The target is a peptidase inhibitor family I36 protein from Actinomadura.

Target sequence: MKSLLSRRVGTSAAVFAFGAAMAAGGATAASAASTPSTISAPSTATSARQDAGTAVAGTGACTTGMVCLWGKPNYDPPLVTRRPPVTRTYWDVGTIGAVSGYNATEQGQILWKSVEGCRSRTGPNVYIRPYTKFSDIRPRLGWRGGFCLTHS

Starting binder sequence: SKKEIKKMQKELNEVTDEIFNEIDKEIKYLKKNYPGIKEAKERIKELKKLQDKIQDVYIALQYYLQSLLQ

A model of the two together, with the target as the first chain:
């Protein structure tokens, strides 16, 4: 009981300190993000920041024939990839890794932890069957998710 | 400089990985040592909520840094 209470207090304080610093930086970034004409109702076109893929939520936005990947679990924004299935070489997911996704295609796809891994065909990866959803890849690829998409 | 911004993105990845690893260690400790204990389950729930918030901040910071590369 004592160690549980001590861990609760100690862990919370340390994480709060880091969280507060990141939140302050995030708030500053959010202020800057409002500068682009995000008011424009182009619900499909977004600014490069928070909107660099995405107020789009939910797998319903993933039309048949597309592979869609989100940077948070449960298909929550940001949408970090929406493209036809990869058929050659690889696709670099970008700055924010994929944590959830939907392969709405008939082609199997592989999500890799790193671009270096998929280029060398080594390291952690997850095969995503045709027409298969995954709500949280972090237990398999780590908390930042996957950064590279290839064909199977 | 663009080189410095990319270095900051890498350092942000590393620091944030460290924070998540510590939270995961605490969650694993609670699951192993206090299975079925209500207070431990509530603490795990709080820790997972905190991970979600940290991920939101991380995403915002990475997008901000990425915008400086444009």
């Amino acid at each position: 009981m004592k160690s549980l209470l001590s861990r609760r207090v100690g862990t919370s304080a340390a994480v709060f300190a880091f969280g507060a610093a990141m939140a302050a930086g995030g708030a500053t970034a959010a202020s800057a993000a409002s500068t682009p004409s995000t008011i424009s109702a182009p619900s499909t076109a977004t600014s490069a920041r928070q909107d660099a893929g995405t107020a789009v939520a939910g797998t319903g936005a993933c039309t048949t024939g597309m592979v869609c990947l989100w940077g948070k679990p449960n298909y929550d924004p940001p949408l970090v990839t929406r493209r036809p299935p990869v058929t050659r070489t690889y696709w670099d997911v970008g700055t924010i890794g994929a944590v959830s996704g939907y392969n709405a295609t008939e082609q199997g796809q592989i999500l890799w932890k790193s671009v270096e891994g998929c280029r060398s065909r080594t390291g952690p990866n997850v095969y995503i069957r045709p027409y298969t959803k995954f709500s949280d890849i972090r237990p398999r690829l780590g908390w930042r998710g996957g950064f590279c998409l290839t064909h199977s | 400089s663009k080189k410095e911004i990319k270095k900051m993105q890498k350092e942000l990845n590393e620091v944030t990985d460290e924070i998540f690893n510590e939270i995961d260690k605490e969650i694993k400790y609670l699951k192993k040592n206090y299975p079925g204990i209500k207070e431990a389950k509530e603490r795990i729930k709080e820790l997972k909520k905190l991970q979600d918030k940290i991920q939101d901040v991380y995403i915002a910071l990475q997008y901000y840094l990425q915008s400086l590369l444009q």

All structures and binding effects described here are inferred by computation, not observed in experiments.

Assume Q55→I is introduced into the starting binder. Is binding expected to drop?

Prediction: Yes, it drops. Q55, in the binder's second helix, makes hydrogen bonds to target R138 and to the backbone of target W143. Isoleucine rests against W143, but its hydrocarbon side chain can form neither bond, which probably explains the loss. The starting binder remains the best design so far.

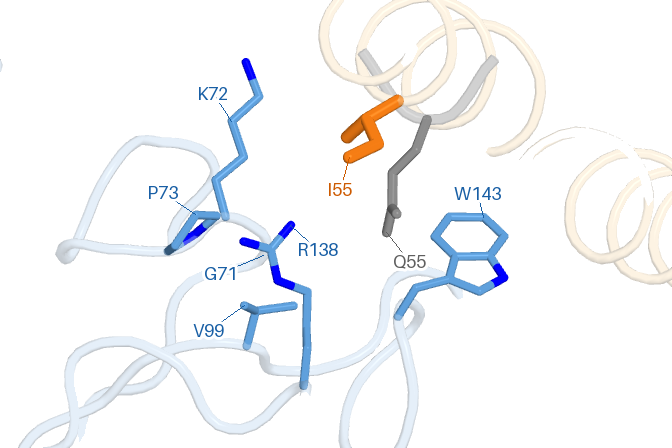
Q55→I near target R138 and W143, with the old side chain in gray, the new one in orange and target residues in blue. Throughout, dashed lines are the polar contacts of just the one model drawn; the description keeps to bonds found in a majority of the models.

Could Y58→D cost the binder some of its grip on the target?

Prediction: Yes, the grip loosens greatly. Y58, also in the second helix, lies against target W143 and R144. With aspartate there, no reliable complex emerges. Although a negative charge might seem to suit an arginine, it apparently cannot replace a broad aromatic surface. Y58 stays.

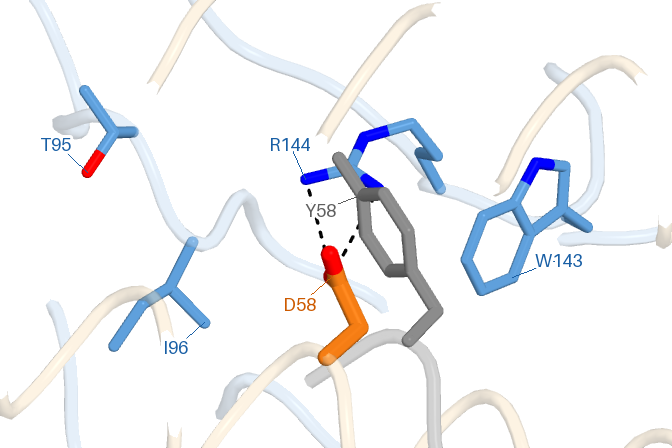
Y58→D with target T95, I96, W143 and R144.

Would the D17→Y variant hurt the binder's hold?

Prediction: Yes, it would weaken binding severely. From the first helix, D17 forms a salt bridge with target R144, while touching and hydrogen bonding to target W143. The variant has no dependable bound arrangement. Losing the charge and adding bulk could both contribute, and D17 is kept.

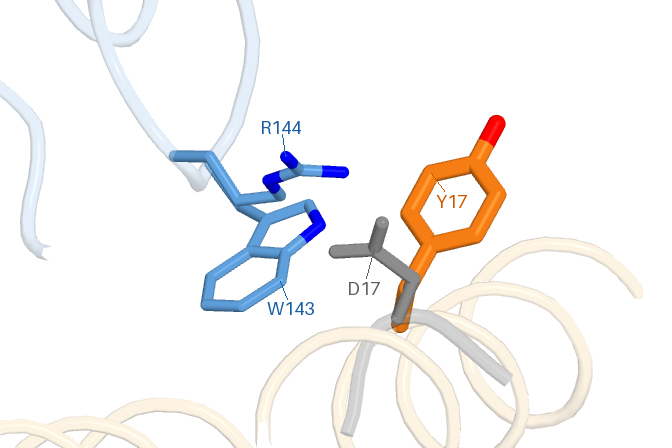
D17→Y beside target W143 and R144.

Suppose E26→P is made in the first helix. Is binding expected to fall?

Prediction: No, it stays about level. Neither glutamate nor proline keeps a steady contact with the target. Proline often disrupts helices, so this tolerance is a little surprising, although the binder does settle differently. The mutation is not carried forward.

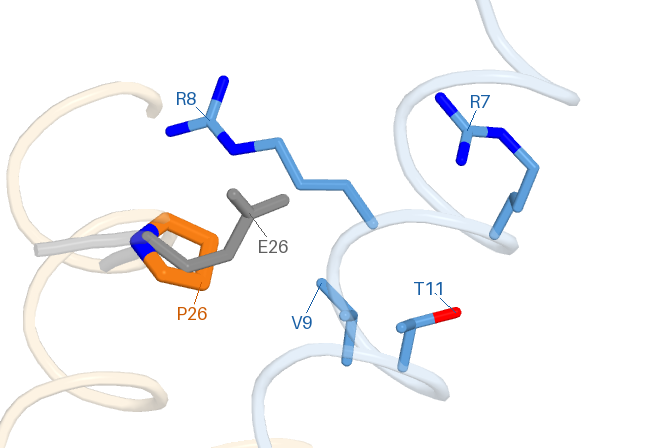
E26→P with target R7, R8, V9 and T11.

Could E46→A loosen the binder's grip?

Prediction: No, the grip stays much as before. E46 is in the second helix and has no lasting target partner, nor does the alanine replacing it. The binder's placement changes, but trading one helix-friendly residue for another seems to cost little here. The starting design stands.

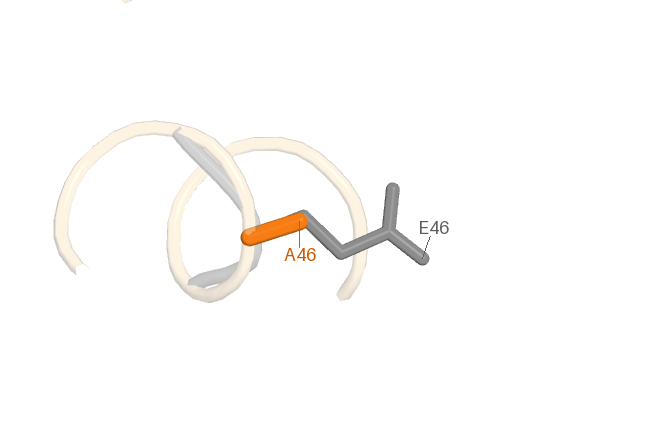
E46→A, with the old binder overlaid on the new placement and no target residue near enough to draw.

Would the R43→E variant weaken the interaction?

Prediction: No, binding should hold roughly steady. R43, in the second helix, only grazes target R7. In a repositioned binder, glutamate lies against target R8 and forms a salt bridge with it. The charges now match, yet nothing clear is gained, perhaps because water competes well for such a pair. The mutation is set aside.

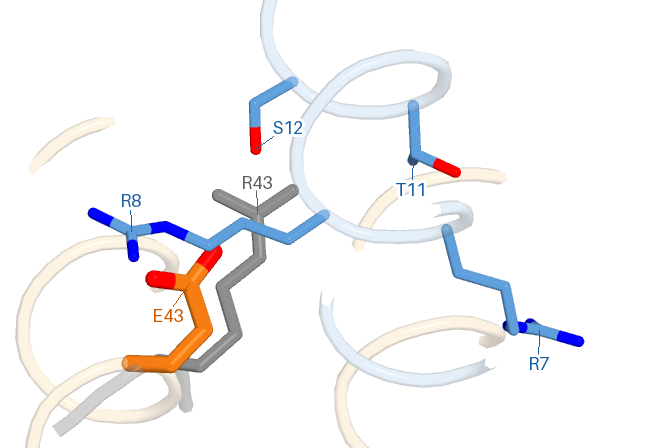
R43→E with target R7, R8, T11 and S12.

Assume A60→I is introduced. Is affinity expected to drop?

Prediction: No, it remains about the same. Position 60 in the second helix makes no consistent target contact with either side chain, even though the binder moves. The added hydrophobic surface appears to find nothing to cover, and A60 stays.

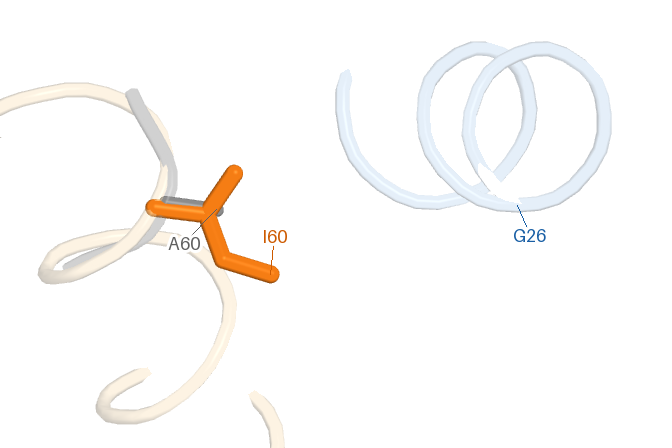
A60→I near target G26.

Could F20→Y cost the binder some grip?

Prediction: No, the grip tightens. F20, in the first helix, sits against target W143, and tyrosine does the same. The binder adjusts its position and its D17 stops packing against that tryptophan. No hydrogen bond appears for the new hydroxyl, so the contacts leave the gain unexplained. This variant becomes the best design so far.

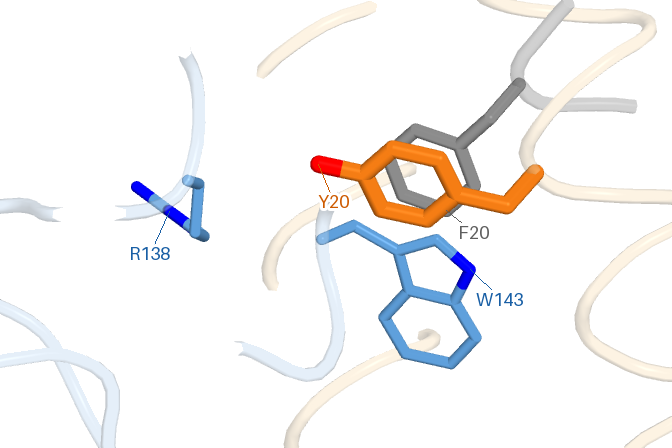
F20→Y beside target R138 and W143.

Would adding L47→D to this design hurt its hold on the target?

Prediction: Yes, it would weaken binding sharply. L47, in the second helix, rests on target F16, whereas the aspartate variant yields no credible complex. A charge is a poor partner for a phenyl ring, and losing leucine may also unsettle the binder's own fold. L47 is retained.

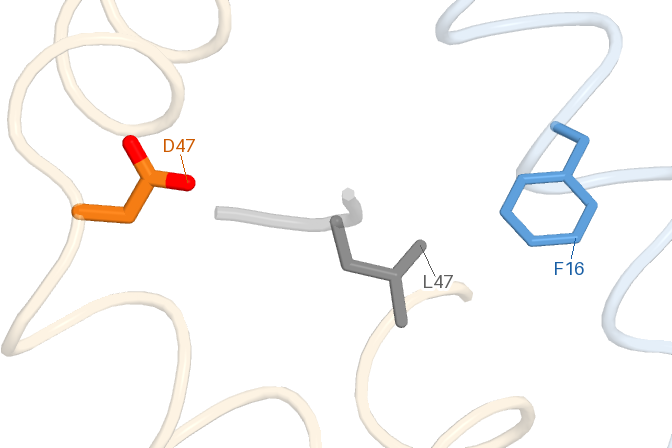
L47→D near target F16, with the variant overlaid on the earlier design's placement.

Suppose the binder receives T16→F. Is binding expected to decline?

Prediction: No, it rises. T16, in the first helix, already touches target W143. Phenylalanine keeps that partner as the binder resettles, and plausibly covers more of the tryptophan's large ring than the short threonine can. The best design so far now carries T16→F and F20→Y.

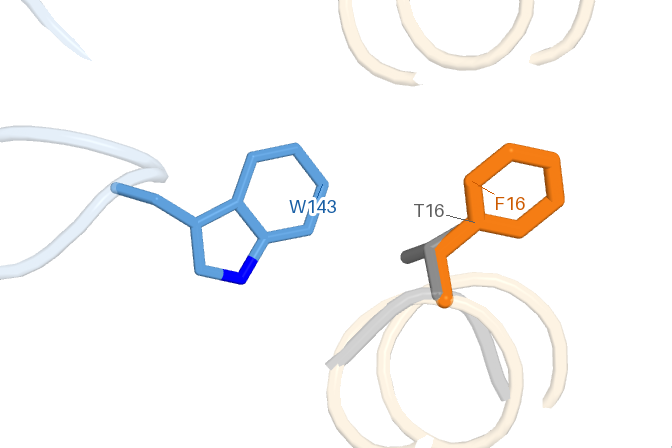
T16→F beside target W143, with the old binder overlaid on the new placement.

Could Q55→Y weaken this design's grip?

Prediction: Yes, the grip loosens greatly. Q55 here touches target W143 while holding its hydrogen bonds to that residue's backbone and to target R138. Tyrosine loses both bonds, instead bonding to the backbone of target G71 and leaning on K72 and W143.

The binder also moves: its Q9 reaches target T95 and its D17 regains packing with W143, but its I59 leaves target I96 and its Q62 comes away from T95. As with isoleucine, other contacts seem unable to make up for glutamine's two bonds. Q55 stays.

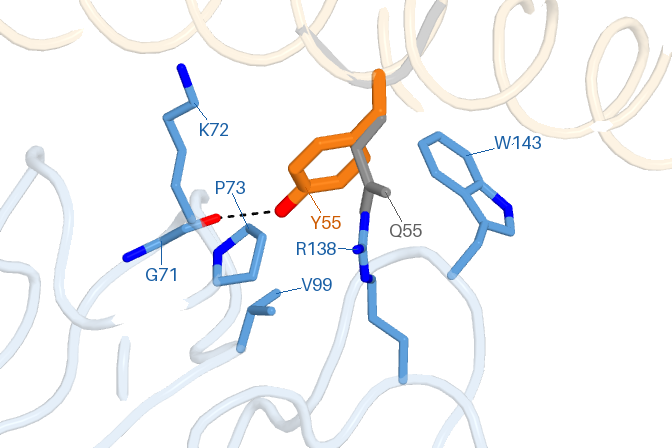
Q55→Y with target G71, K72, R138 and W143, the old binder overlaid on the new placement.

Would the Y29→Q variant hurt binding?

Prediction: No, binding should stay about level. Y29, in the first helix, lies against target R8, while glutamine finds no regular partner in the rearranged complex. After the neutral result at position 43, this again suggests that contact with R8 is worth little. The mutation is not adopted.

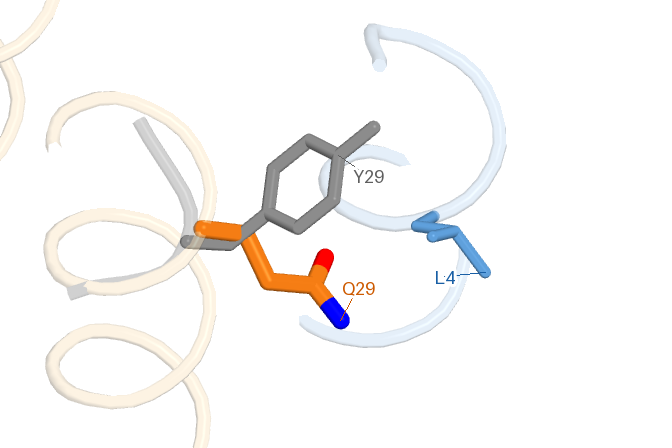
Y29→Q with target L4, the old binder overlaid on the new placement.

Assume E14→L is made. Is binding expected to drop?

Prediction: No, it is essentially unchanged. Although it lies in the first helix next to N13, which touches target R144, position 14 has no stable target contact before or after. The binder shifts, but the leucine apparently has nothing to bury itself against. E14 remains.

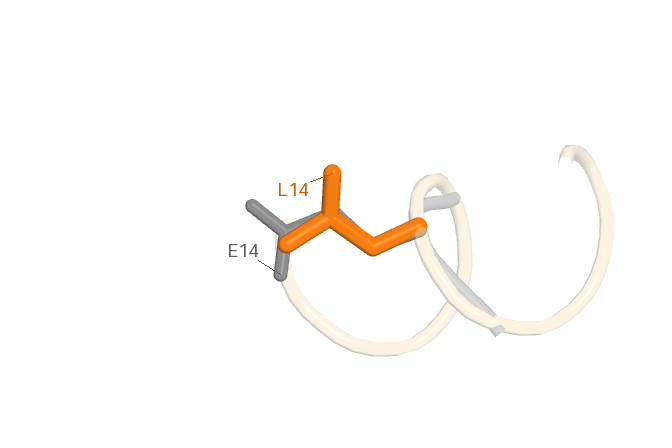
E14→L, with the old binder overlaid on the new placement and no target residue within drawing range.

Could Y58→I cost the binder some of its hold?

Prediction: Yes, the hold loosens drastically. Y58 in the second helix still lies against target W143 and R144, and with isoleucine the binder has no trustworthy position on the target. Since both a charged and a hydrophobic replacement fare badly, tyrosine's reach and flat shape seem to matter. Y58 is kept.

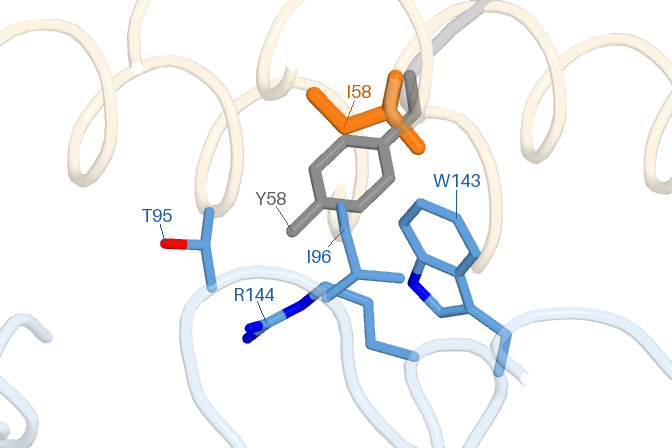
Y58→I with target T95, I96, W143 and R144, the variant overlaid on the earlier design's placement.

Would the E26→T variant hurt the binder's grip?

Prediction: No, it should hold about steady. In this design, E26 in the first helix just brushes target R8 and S12. Threonine, after a change in placement, brushes target M1 instead. Together with the proline result, this suggests that position 26 contributes little. The best design so far is unchanged.

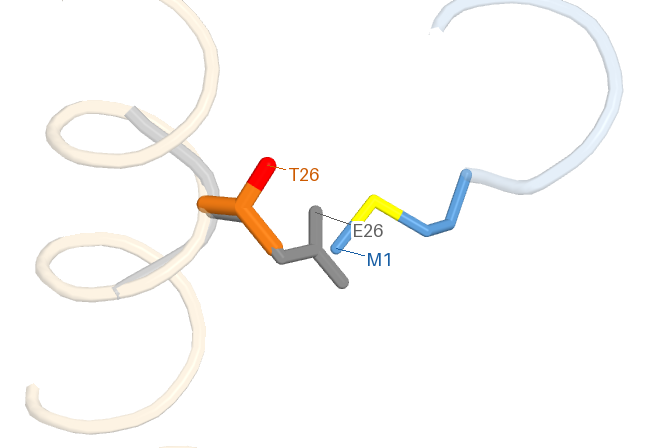
E26→T near target M1, with the old binder overlaid on the new placement.

Suppose N13→G is introduced. Is binding expected to fall?

Prediction: Yes, and by a large margin. N13, in the first helix, rests against target R144, which glycine can scarcely reach. As the binder moves, its Q66 loses a hydrogen bond to target T95. Its Q9 now touches T95, and its Y58 bonds to the T95 backbone and meets target I96, but these additions do not compensate. The lost side chain and glycine's tendency to loosen helices are both plausible causes. N13 stays.

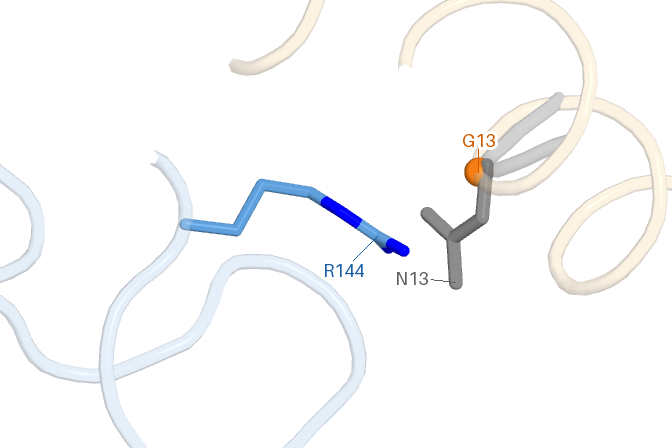
N13→G beside target R144, with the old binder overlaid on the new placement.

Could I59→R loosen the binder's grip?

Prediction: Yes, severely. I59, in the second helix, nestles against target K72, P78 and I96, and the arginine variant gives no convincing complex. A long, positive side chain probably suits neither the nonpolar proline and isoleucine nor the like-charged lysine. I59 is retained.

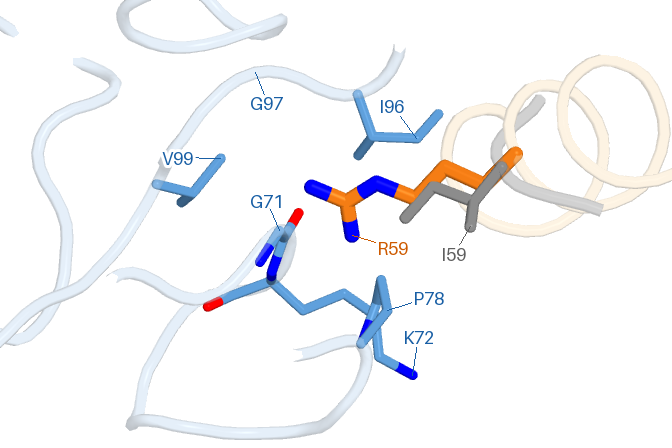
I59→R with target K72, P78 and I96, the variant overlaid on the earlier design's placement.

Would the Y20→M variant hurt the binder's hold on the target?

Prediction: No, it would improve it. Methionine takes over tyrosine's contact with target W143 from the first helix, and the interface reorganizes. Binder F16 and D17 gain packing against target R144, and binder I19 reaches target F18. Meanwhile, binder D17 loses its hydrogen bond to W143, and binder Q55 and Y58 no longer pack against that residue.

A flexible side chain may let the helices settle more favorably, though the contacts do not single out a cause. Position 20 evidently does not need a ring, and this mutation is carried forward.

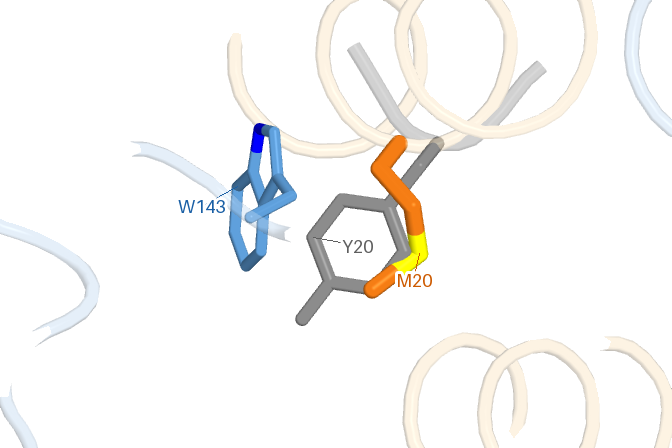
Y20→M beside target W143.

The best design overall differs from the start by T16→F and F20→M, the latter reached by way of tyrosine. It is predicted to bind far better than the starting binder, with a confidently modelled interface.

Final binder sequence: SKKEIKKMQKELNEVFDEIMNEIDKEIKYLKKNYPGIKEAKERIKELKKLQDKIQDVYIALQYYLQSLLQ

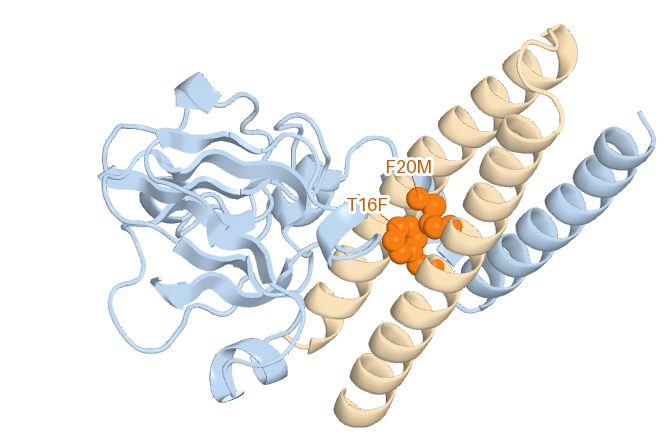
The final complex, with the target in pale blue, the binder in pale orange and the side chains that differ from the start as orange spheres.

What, then, does this target want from a binder? The predictions favor close coverage of its loop residues W143 and R144. Against W143, they favor sizeable nonpolar side chains: phenylalanine over threonine at binder position 16, and methionine at 20. Binder N21 adds a hydrogen bond and D24 a further contact, though neither is tested. Around R144, they favor asparagine at 13, the salt-bridging aspartate at 17 and tyrosine's broad ring at 58.

Along the second helix, the predictions favor glutamine at 55 for its bonds to target R138 and the W143 backbone, and a compact hydrophobic residue at 59 against target K72, P78 and I96. They also favor leucine over aspartate at 47, although its contact with target F16 is not part of the final interface. Other modelled contacts remain untested: binder D56 pairs with target K72, binder Q62, Y63 and Q66 cover the patch formed by target P78, T95 and I96, and binder I19, I54 and V57 meet target F18, with V57 also reaching M22.

The predictions argue against charges at 47, 58 or 59, isoleucine at 58, glycine at 13, and giving up the polar bonds at 17 or 55 for greater bulk or hydrophobicity. They show little preference among the side chains tried at 14, 26, 29, 43, 46 and 60, where even a new salt bridge brings no clear benefit.